Replacing residues in a minibinder against a CdiA-CT domain

The target is a bacterial CdiA-CT RNase A domain-containing protein from Bacillus.

Target sequence: MKRHVGKTDEELSQRLKKDLKITGSSTFKDRATAEKVASEVLKDPKNIKKVEKWLSDPKSRPTLALRYKGNGDVLGRSIERGSNTAEDVTNAKIVLKKGKDGEYILTGYPIK

Starting minibinder: MISRREFERSVRAYAEDMLETAEEAYRAGAISEEEARRLLARGFRDLRRFVEFLERELEEEEQ

Computed backbone of the complex, before any changes:
């Protein structure tokens, strides 16, 4: 998640130029926002039930994607390939992974 | 207890999930190519342990 925090529009654009295979580049506006999104996703009762079901099955897939549907507040910025301008994004995705010592956040990023 | 078919499906599903997750994060710009490779390396090490777990659950039809 650190790579998705506090990037400028120019940094997002440079990533698209440097890496031709990605379809977009995004950033949370700051670390506090990223941490709030992760916390709210993990506290949501619907997601708690999903995580419990996922962990209770030792044969389930190793990752679980959880979507954060925002309330319209800006979480960060994103530039899509083919676009000249960054845009505000209000939603996010948090991906969990089963690990040797328990589950953890594998990655997270804001989305439109 | 699982059948041999269930064993094979579970191993395949695990590998596919790791690949799809890494690819999606990479194409979204969330991780670098190097980070995707490290994520996959870690995931396939974990897959080895998962296979060992499944082998203990496998129904023995012959020995």
């Amino acid at each position: 998640m650190k790579r998705h925090v506090g990037k400028t529009d120019e940094e997002l654009s440079q990533r698209l130029k440097k890496d031709l295979k990605i379809t977009g580049s995004s950033t949370f506006k700051d670390r506090a926002t990223a941490e709030k999104v992760a916390s709210e996703v993990l506290k949501d009762p619907k997601n708690i039930k999903k995580v419990e079901k996922w962990l209770s099955d030792p044969k389930s897939r190793p990752t679980l994607a959880l979507r954060y549907k925002g309330n319209g507040d800006v979480l960060g910025r994103s530039i899509e390939r083919g676009s000249n301008t960054a845009e505000d994004v209000t939603n996010a995705k948090i991906v969990l992974k089963k690990g040797k010592d328990g589950e953890y956040i594998l990655t997270g990023y804001p989305i439109k | 207890m699982i059948s041999r078919r269930e064993f094979e499906r579970s191993v395949r599903a695990y590998a596919e999930d790791m690949l799809e997750t890494a690819e999606e994060a990479y194409r979204a710009g969330a991780i670098s190519e190097e980070e995707a490779r490290r994520l996959l390396a870690r995931g396939f090490r974990d897959l080895r342990r998962f296979v060992e777990f499944l082998e203990r659950e496998l129904e023995e039809e012959e020995q």

All structures and outcomes here come from computed predictions, not from measurements.

The first step changes binder Asp17 to Asn and Arg27 to Gly, and predicted binding weakens sharply. In the starting design, our baseline, Asp17 forms a salt bridge with target Arg61 and hydrogen bonds with target Thr63, while Arg27 hydrogen-bonds to target Lys21 and Thr23. Asn removes a charge and Gly can loosen a helix. Either might matter, but the variant has no reliable docked position to inspect.

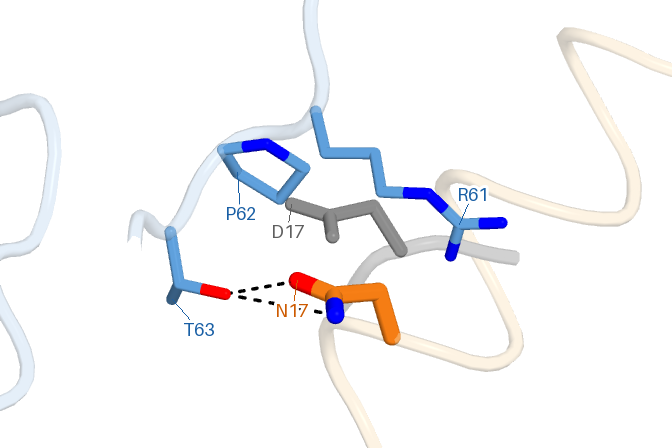
Asp17 to Asn beside target Arg61, Pro62 and Thr63, with the old side chain gray, the new one orange and target residues blue. The close-ups each come from a single predicted structure, whose polar contacts are dashed; only those that persist from model to model count as bonds in the text.

With Asp17 to Met and Arg27 to Met, modelled recognition of the target is much poorer. Met keeps some bulk but carries no charge and hydrogen-bonds poorly, so it probably cannot reproduce the bonds to target Thr63 or the Lys21 backbone.

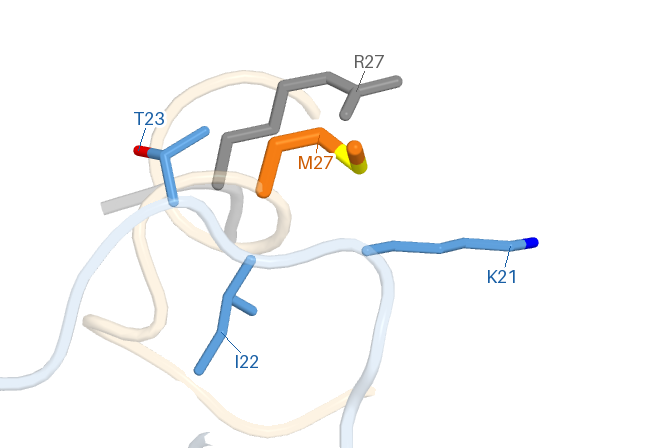
Arg27 to Met, overlaid on the baseline pose, near target Lys21, Ile22 and Thr23.

Next come Asp17 to Glu and Arg42 to His, and the variant is expected to bind far worse. Glu keeps the charge, but its extra carbon may misalign the bonds to target Thr63. Arg42 only grazes target Tyr104, though its replacement cannot be cleared of blame.

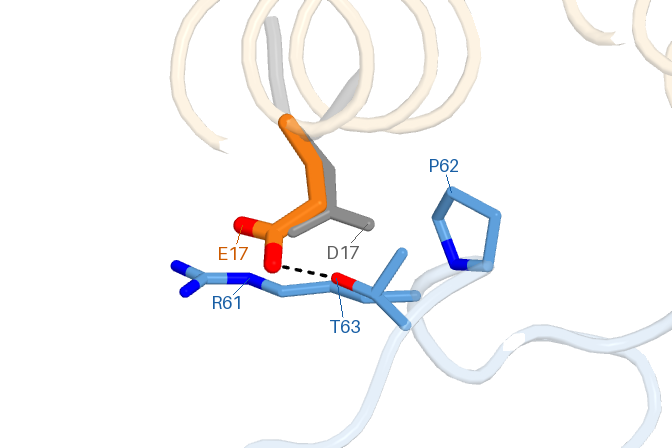
Asp17 to Glu near target Arg61, Pro62 and Thr63.

As for Met18 to Gln and Arg42 to Asp, the binder ends up with much weaker predicted binding. Met18 rests against target Pro62 and Lys97, whose ring and long carbon chain plausibly prefer a nonpolar neighbor. The charge reversal at binder position 42 could also contribute.

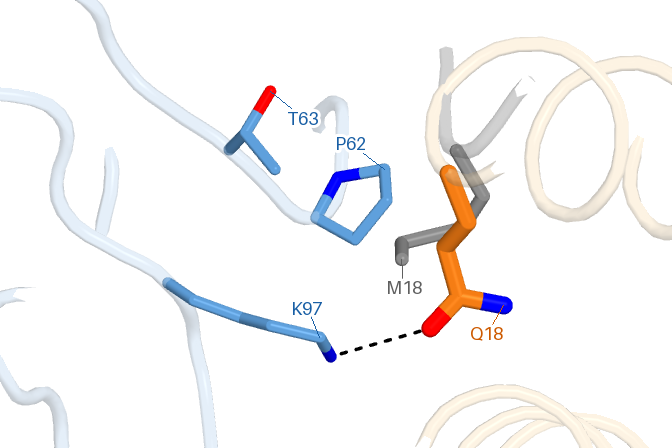
Met18 to Gln among target Pro62, Thr63 and Lys97.

If Ala30 to Asn and Leu54 to Asp are introduced, computed binding falls steeply. Ala30, in the binder's loop, nestles against target His4 and Tyr109 and bonds to His4 through its backbone, so Asn may crowd the site. Leu54 hardly reaches target Lys59, but Asp could destabilize the binder's second helix.

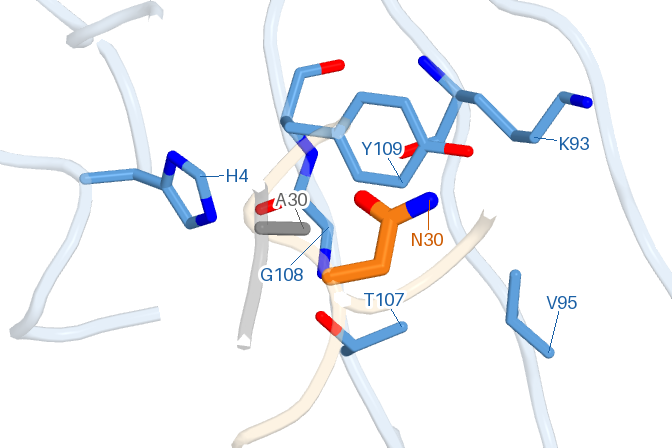
Ala30 to Asn, overlaid on the baseline pose, near target His4, Thr107 and Tyr109.

In the variant with Asp17 to Asn and Asp46 to Glu, predicted recognition is better. Asn17 gives up the salt bridge to target Arg61 but keeps both hydrogen bonds to Thr63. Glu46 retains the salt bridge to target Lys97, and binder Leu39 now touches that lysine too. Neither replacement can take sole credit, but the charge at 17 appears dispensable, which casts suspicion on Gly27 in the first step. Both replacements enter the baseline.

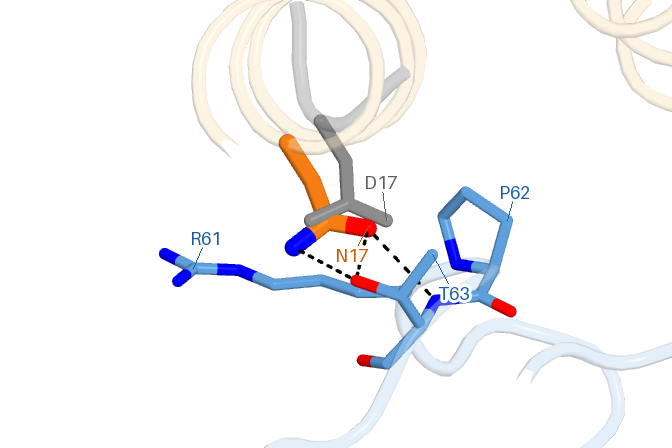
Asp17 to Asn alongside target Arg61, Pro62 and Thr63.

Now take Ser10 to Leu and Leu19 to Ile: the model has this variant binding better. Ser10 had no lasting target contact, whereas Leu10 lies against target Lys59, and binder Glu57 gains a salt bridge to the same residue. This suits lysine, with its greasy stem and charged tip. Position 19 makes no steady contact before or after, though an indirect effect is possible. Both replacements are carried into the baseline.

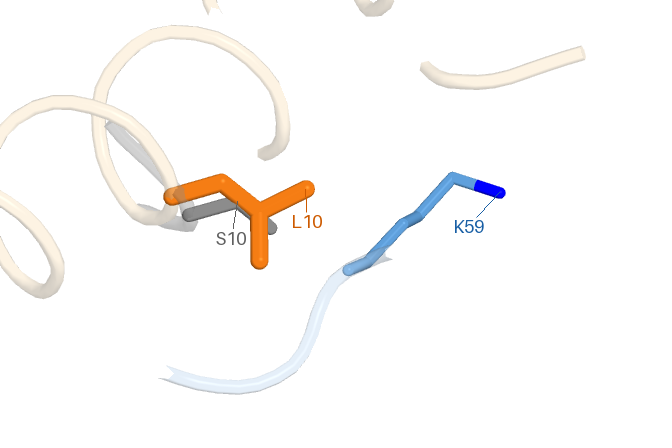
Ser10 to Leu beside target Lys59.

With Val11 to Ala and Arg27 to Gly, the binder ends up binding much worse in the prediction. Val11 has no persistent target contact. Arg27 now lies against target Thr23 and pairs backbone to backbone with Thr23 and Gly24. Glycine could make those bonds too, so the cost may lie in extra flexibility or lost side-chain contact.

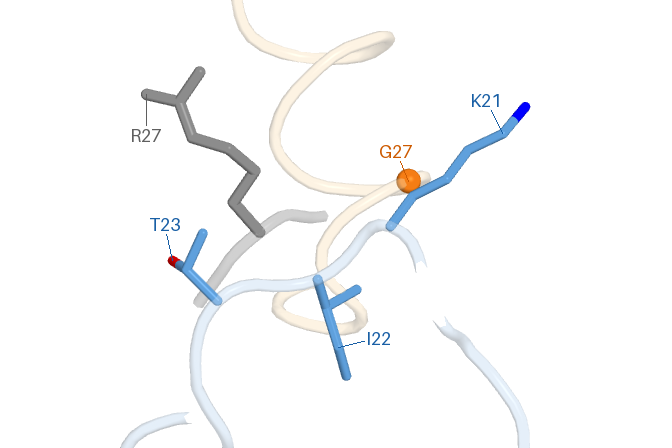
Arg27 to Gly, overlaid on the baseline pose, near target Lys21, Ile22 and Thr23.

Changing Ile31 to Asp and Glu46 to Trp greatly weakens predicted binding. Trp cannot form the salt bridge to target Lys97 that both Asp and Glu supplied. Ile31 bonds to target Arg15 through its backbone, and a charged side chain might unsettle the loop that holds it there.

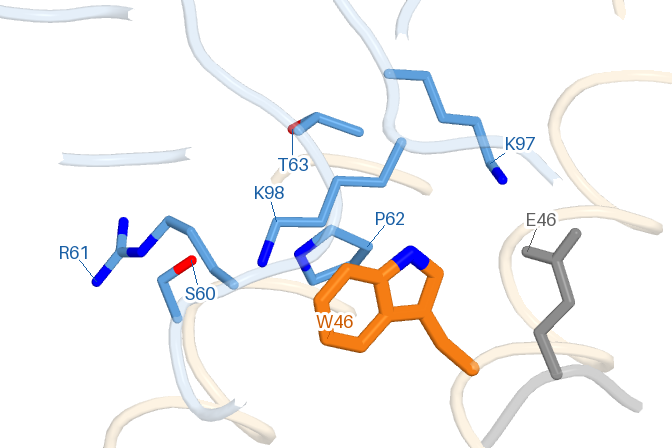
Glu46 to Trp, overlaid on the baseline pose, near target Pro62, Lys97 and Lys98.

For Asn17 to His and Glu35 to Ile, computed recognition is far poorer. His can hydrogen-bond, but its ring may not fit the geometry that Asn makes with target Thr63. Ile at 35 also removes the charge needed for the salt bridge to target Arg3.

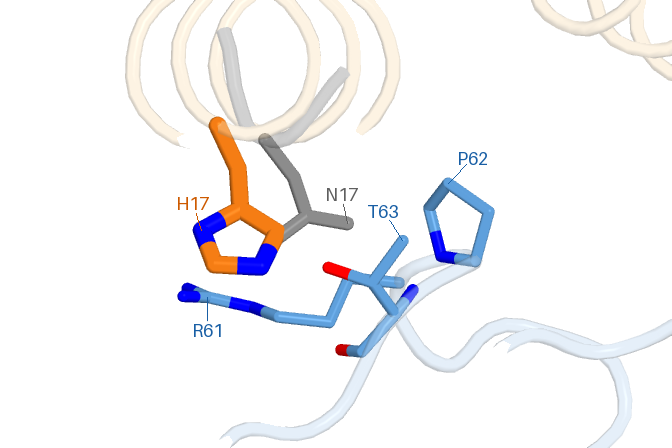
Asn17 to His, overlaid on the baseline pose, near target Arg61, Pro62 and Thr63.

The next step pairs Tyr14 to Val with Asn17 to Glu, and is expected to bind far worse. Tyr14 leans on target Pro62, and the short Val probably covers it less well. Glu17 has now appeared in two poor variants, suggesting that length matters there, though it is never tested alone.

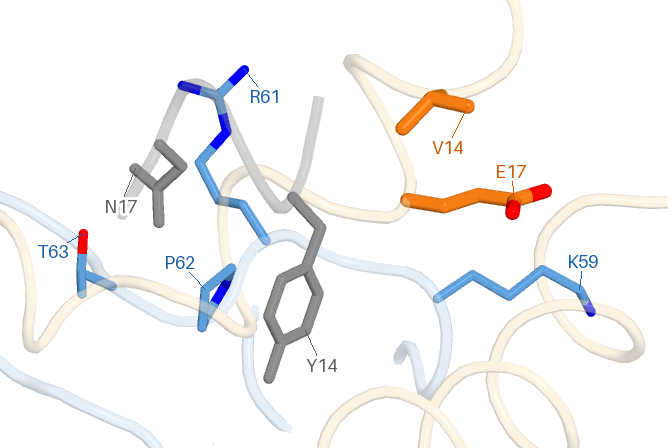
Tyr14 to Val and Asn17 to Glu, overlaid on the baseline pose, near target Lys59, Arg61, Pro62 and Thr63.

As for Tyr14 to Trp and Gly29 to Asp, modelled binding ends up much worse. The backbone of Gly29 hydrogen-bonds to target His4 and Arg15. Glycine permits tight turns, so Asp may distort this loop despite the positive charge nearby. The larger Trp may also sit awkwardly on target Pro62.

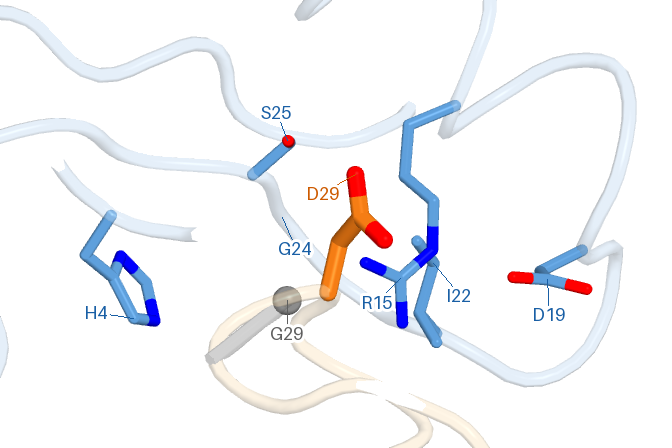
Gly29 to Asp, overlaid on the baseline pose, near target His4, Arg15 and Asp19.

If the binder receives Asn17 to Ile and Glu35 to Ile, predicted binding drops heavily. These nonpolar side chains can supply neither the hydrogen bonds to target Thr63 nor the salt bridge to target Arg3, and either loss could be responsible.

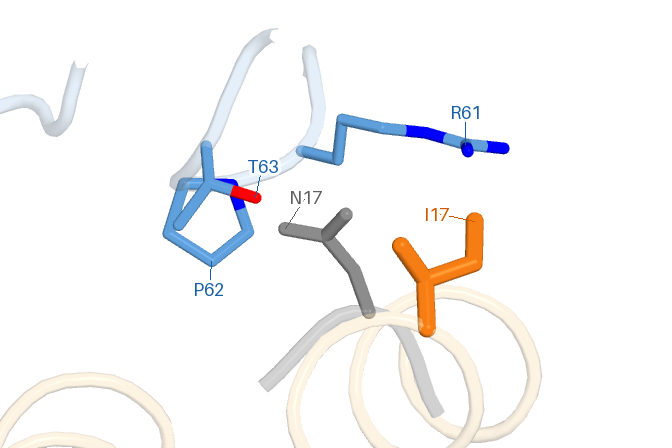
Asn17 to Ile, overlaid on the baseline pose, near target Arg61, Pro62 and Thr63.

In the variant with Tyr26 to Phe and Ala30 to Leu, expected recognition is much poorer. Phe keeps the ring that lies against target Asp19, Lys21 and Ile22, dropping only the hydroxyl. Leu30 adds considerable bulk beside target His4 and Tyr109. Since Asn30 also belonged to a poor variant, crowding is a reasonable guess.

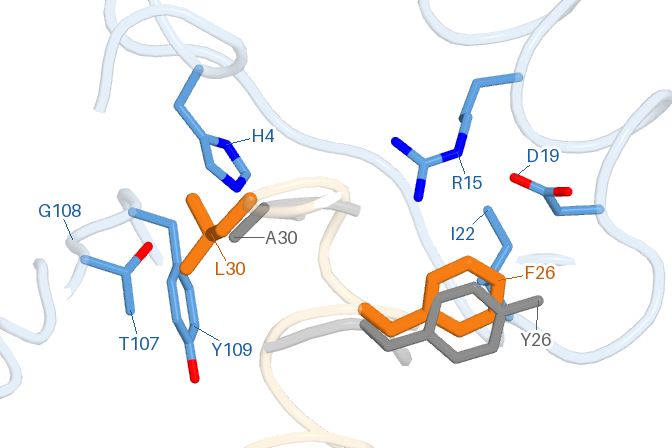
Tyr26 to Phe and Ala30 to Leu, overlaid on the baseline pose, near target His4, Asp19, Ile22 and Tyr109.

Now consider Tyr14 to Phe and Glu35 to Asp: the variant is predicted to bind far worse. Phe should still cover target Pro62, and Asp keeps the charge facing target Arg3. The shorter acid may not reach, or the tyrosine hydroxyl may matter, but the contacts do not readily explain so large a loss.

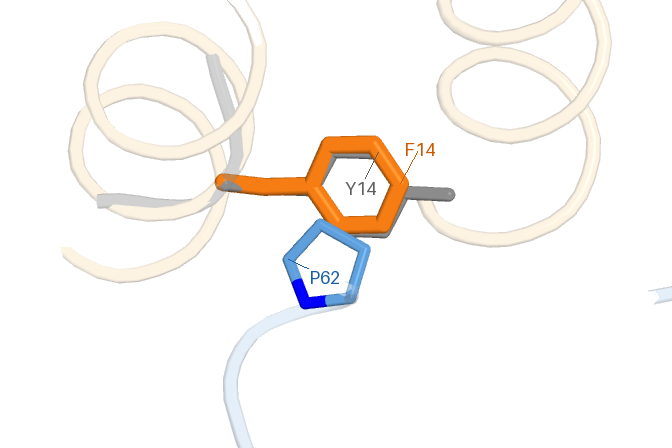
Tyr14 to Phe beside target Pro62.

With Thr21 to Val and Glu24 to Pro, the binder ends up with far weaker computed binding. Val resembles Thr in shape but lacks the hydroxyl for bonding to target Thr63. Pro cannot form the salt bridge to target Lys93 and is likely to kink the binder's first helix.

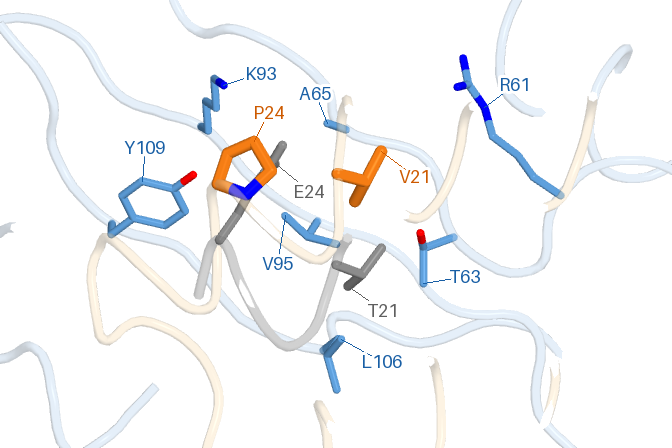
Thr21 to Val and Glu24 to Pro near target Thr63, Lys93 and Val95.

Introducing Tyr26 to Leu and Ala28 to Leu weakens modelled binding severely. The first replacement removes the broad ring that meets target Asp19, Lys21 and Ile22. The second enlarges a small residue already touching target Tyr109, and may push the two surfaces apart.

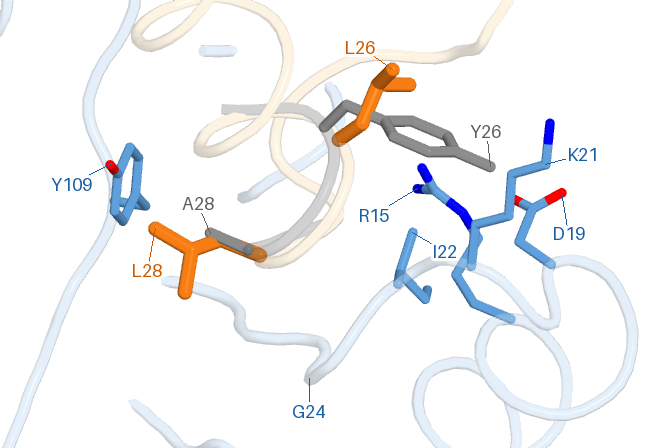
Tyr26 to Leu and Ala28 to Leu, overlaid on the baseline pose, near target Asp19, Lys21, Ile22 and Tyr109.

For Glu24 to Val and Arg27 to Glu, predicted recognition is much poorer. Val cannot pair with the charge of target Lys93. Glu27 could keep the backbone bonds to target Thr23 and Gly24, but reverses the charge and may fit less well against Thr23.

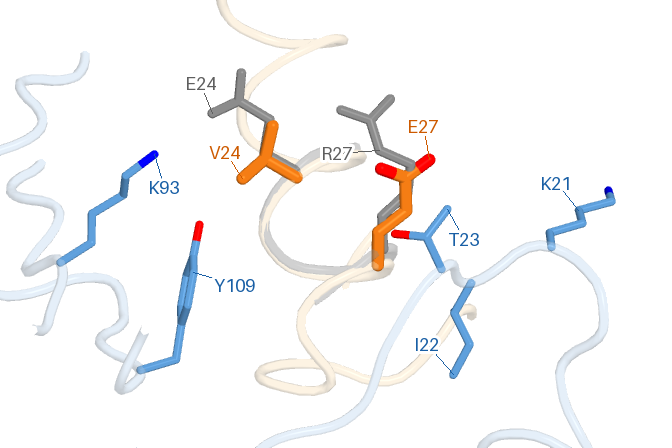
Glu24 to Val and Arg27 to Glu, overlaid on the baseline pose, near target Lys21, Thr23 and Lys93.

The best design overall is the baseline from the seventh step, carrying Ser10 to Leu, Asp17 to Asn, Leu19 to Ile and Asp46 to Glu. It has a confidently modelled interface and is predicted to bind better than the start.

Final minibinder: MISRREFERLVRAYAENMIETAEEAYRAGAISEEEARRLLARGFRELRRFVEFLERELEEEEQ

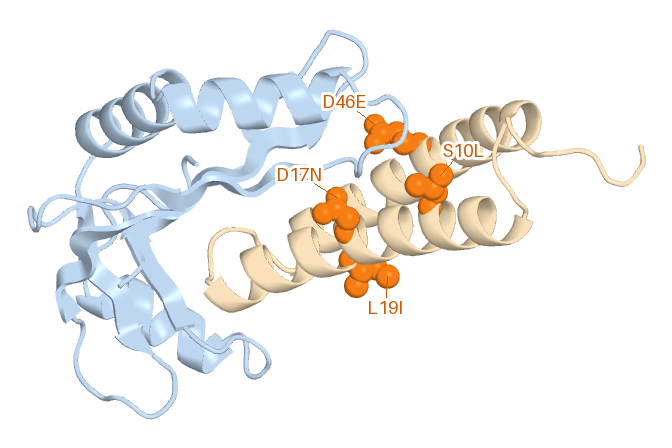
The final complex, with the target pale blue, the binder pale orange and side chains that differ from the start as orange spheres.

What does this target want? Every step changed two residues, and none of the poorer variants docked reliably, so preferences at single positions are inferences. On the binder's first helix, the predictions favor a short hydrogen-bonding residue at 17, Asn or Asp, and Thr21, both engaging target Thr63. Tyr14 and Met18 cover target Pro62, while Tyr26 and Arg27 meet the target stretch from Asp19 to Gly24. Around the turn, they favor small Ala28, Gly29 and Ala30, followed by Ile31, which lets the binder approach target His4, Arg15 and Tyr109 closely.

The predictions also favor glutamates at binder positions 24, 35, 46 and 57, facing target Lys93, Arg3, Lys97 and Lys59 respectively. Nonpolar side chains back up these pairs, with Leu10 and Phe50 against Lys59, and Met18 and Leu39 against Lys97. They argue against bulk at the turn, longer or nonpolar residues at 17, loss of those acids, and Gly or Pro at the first helix's contact positions.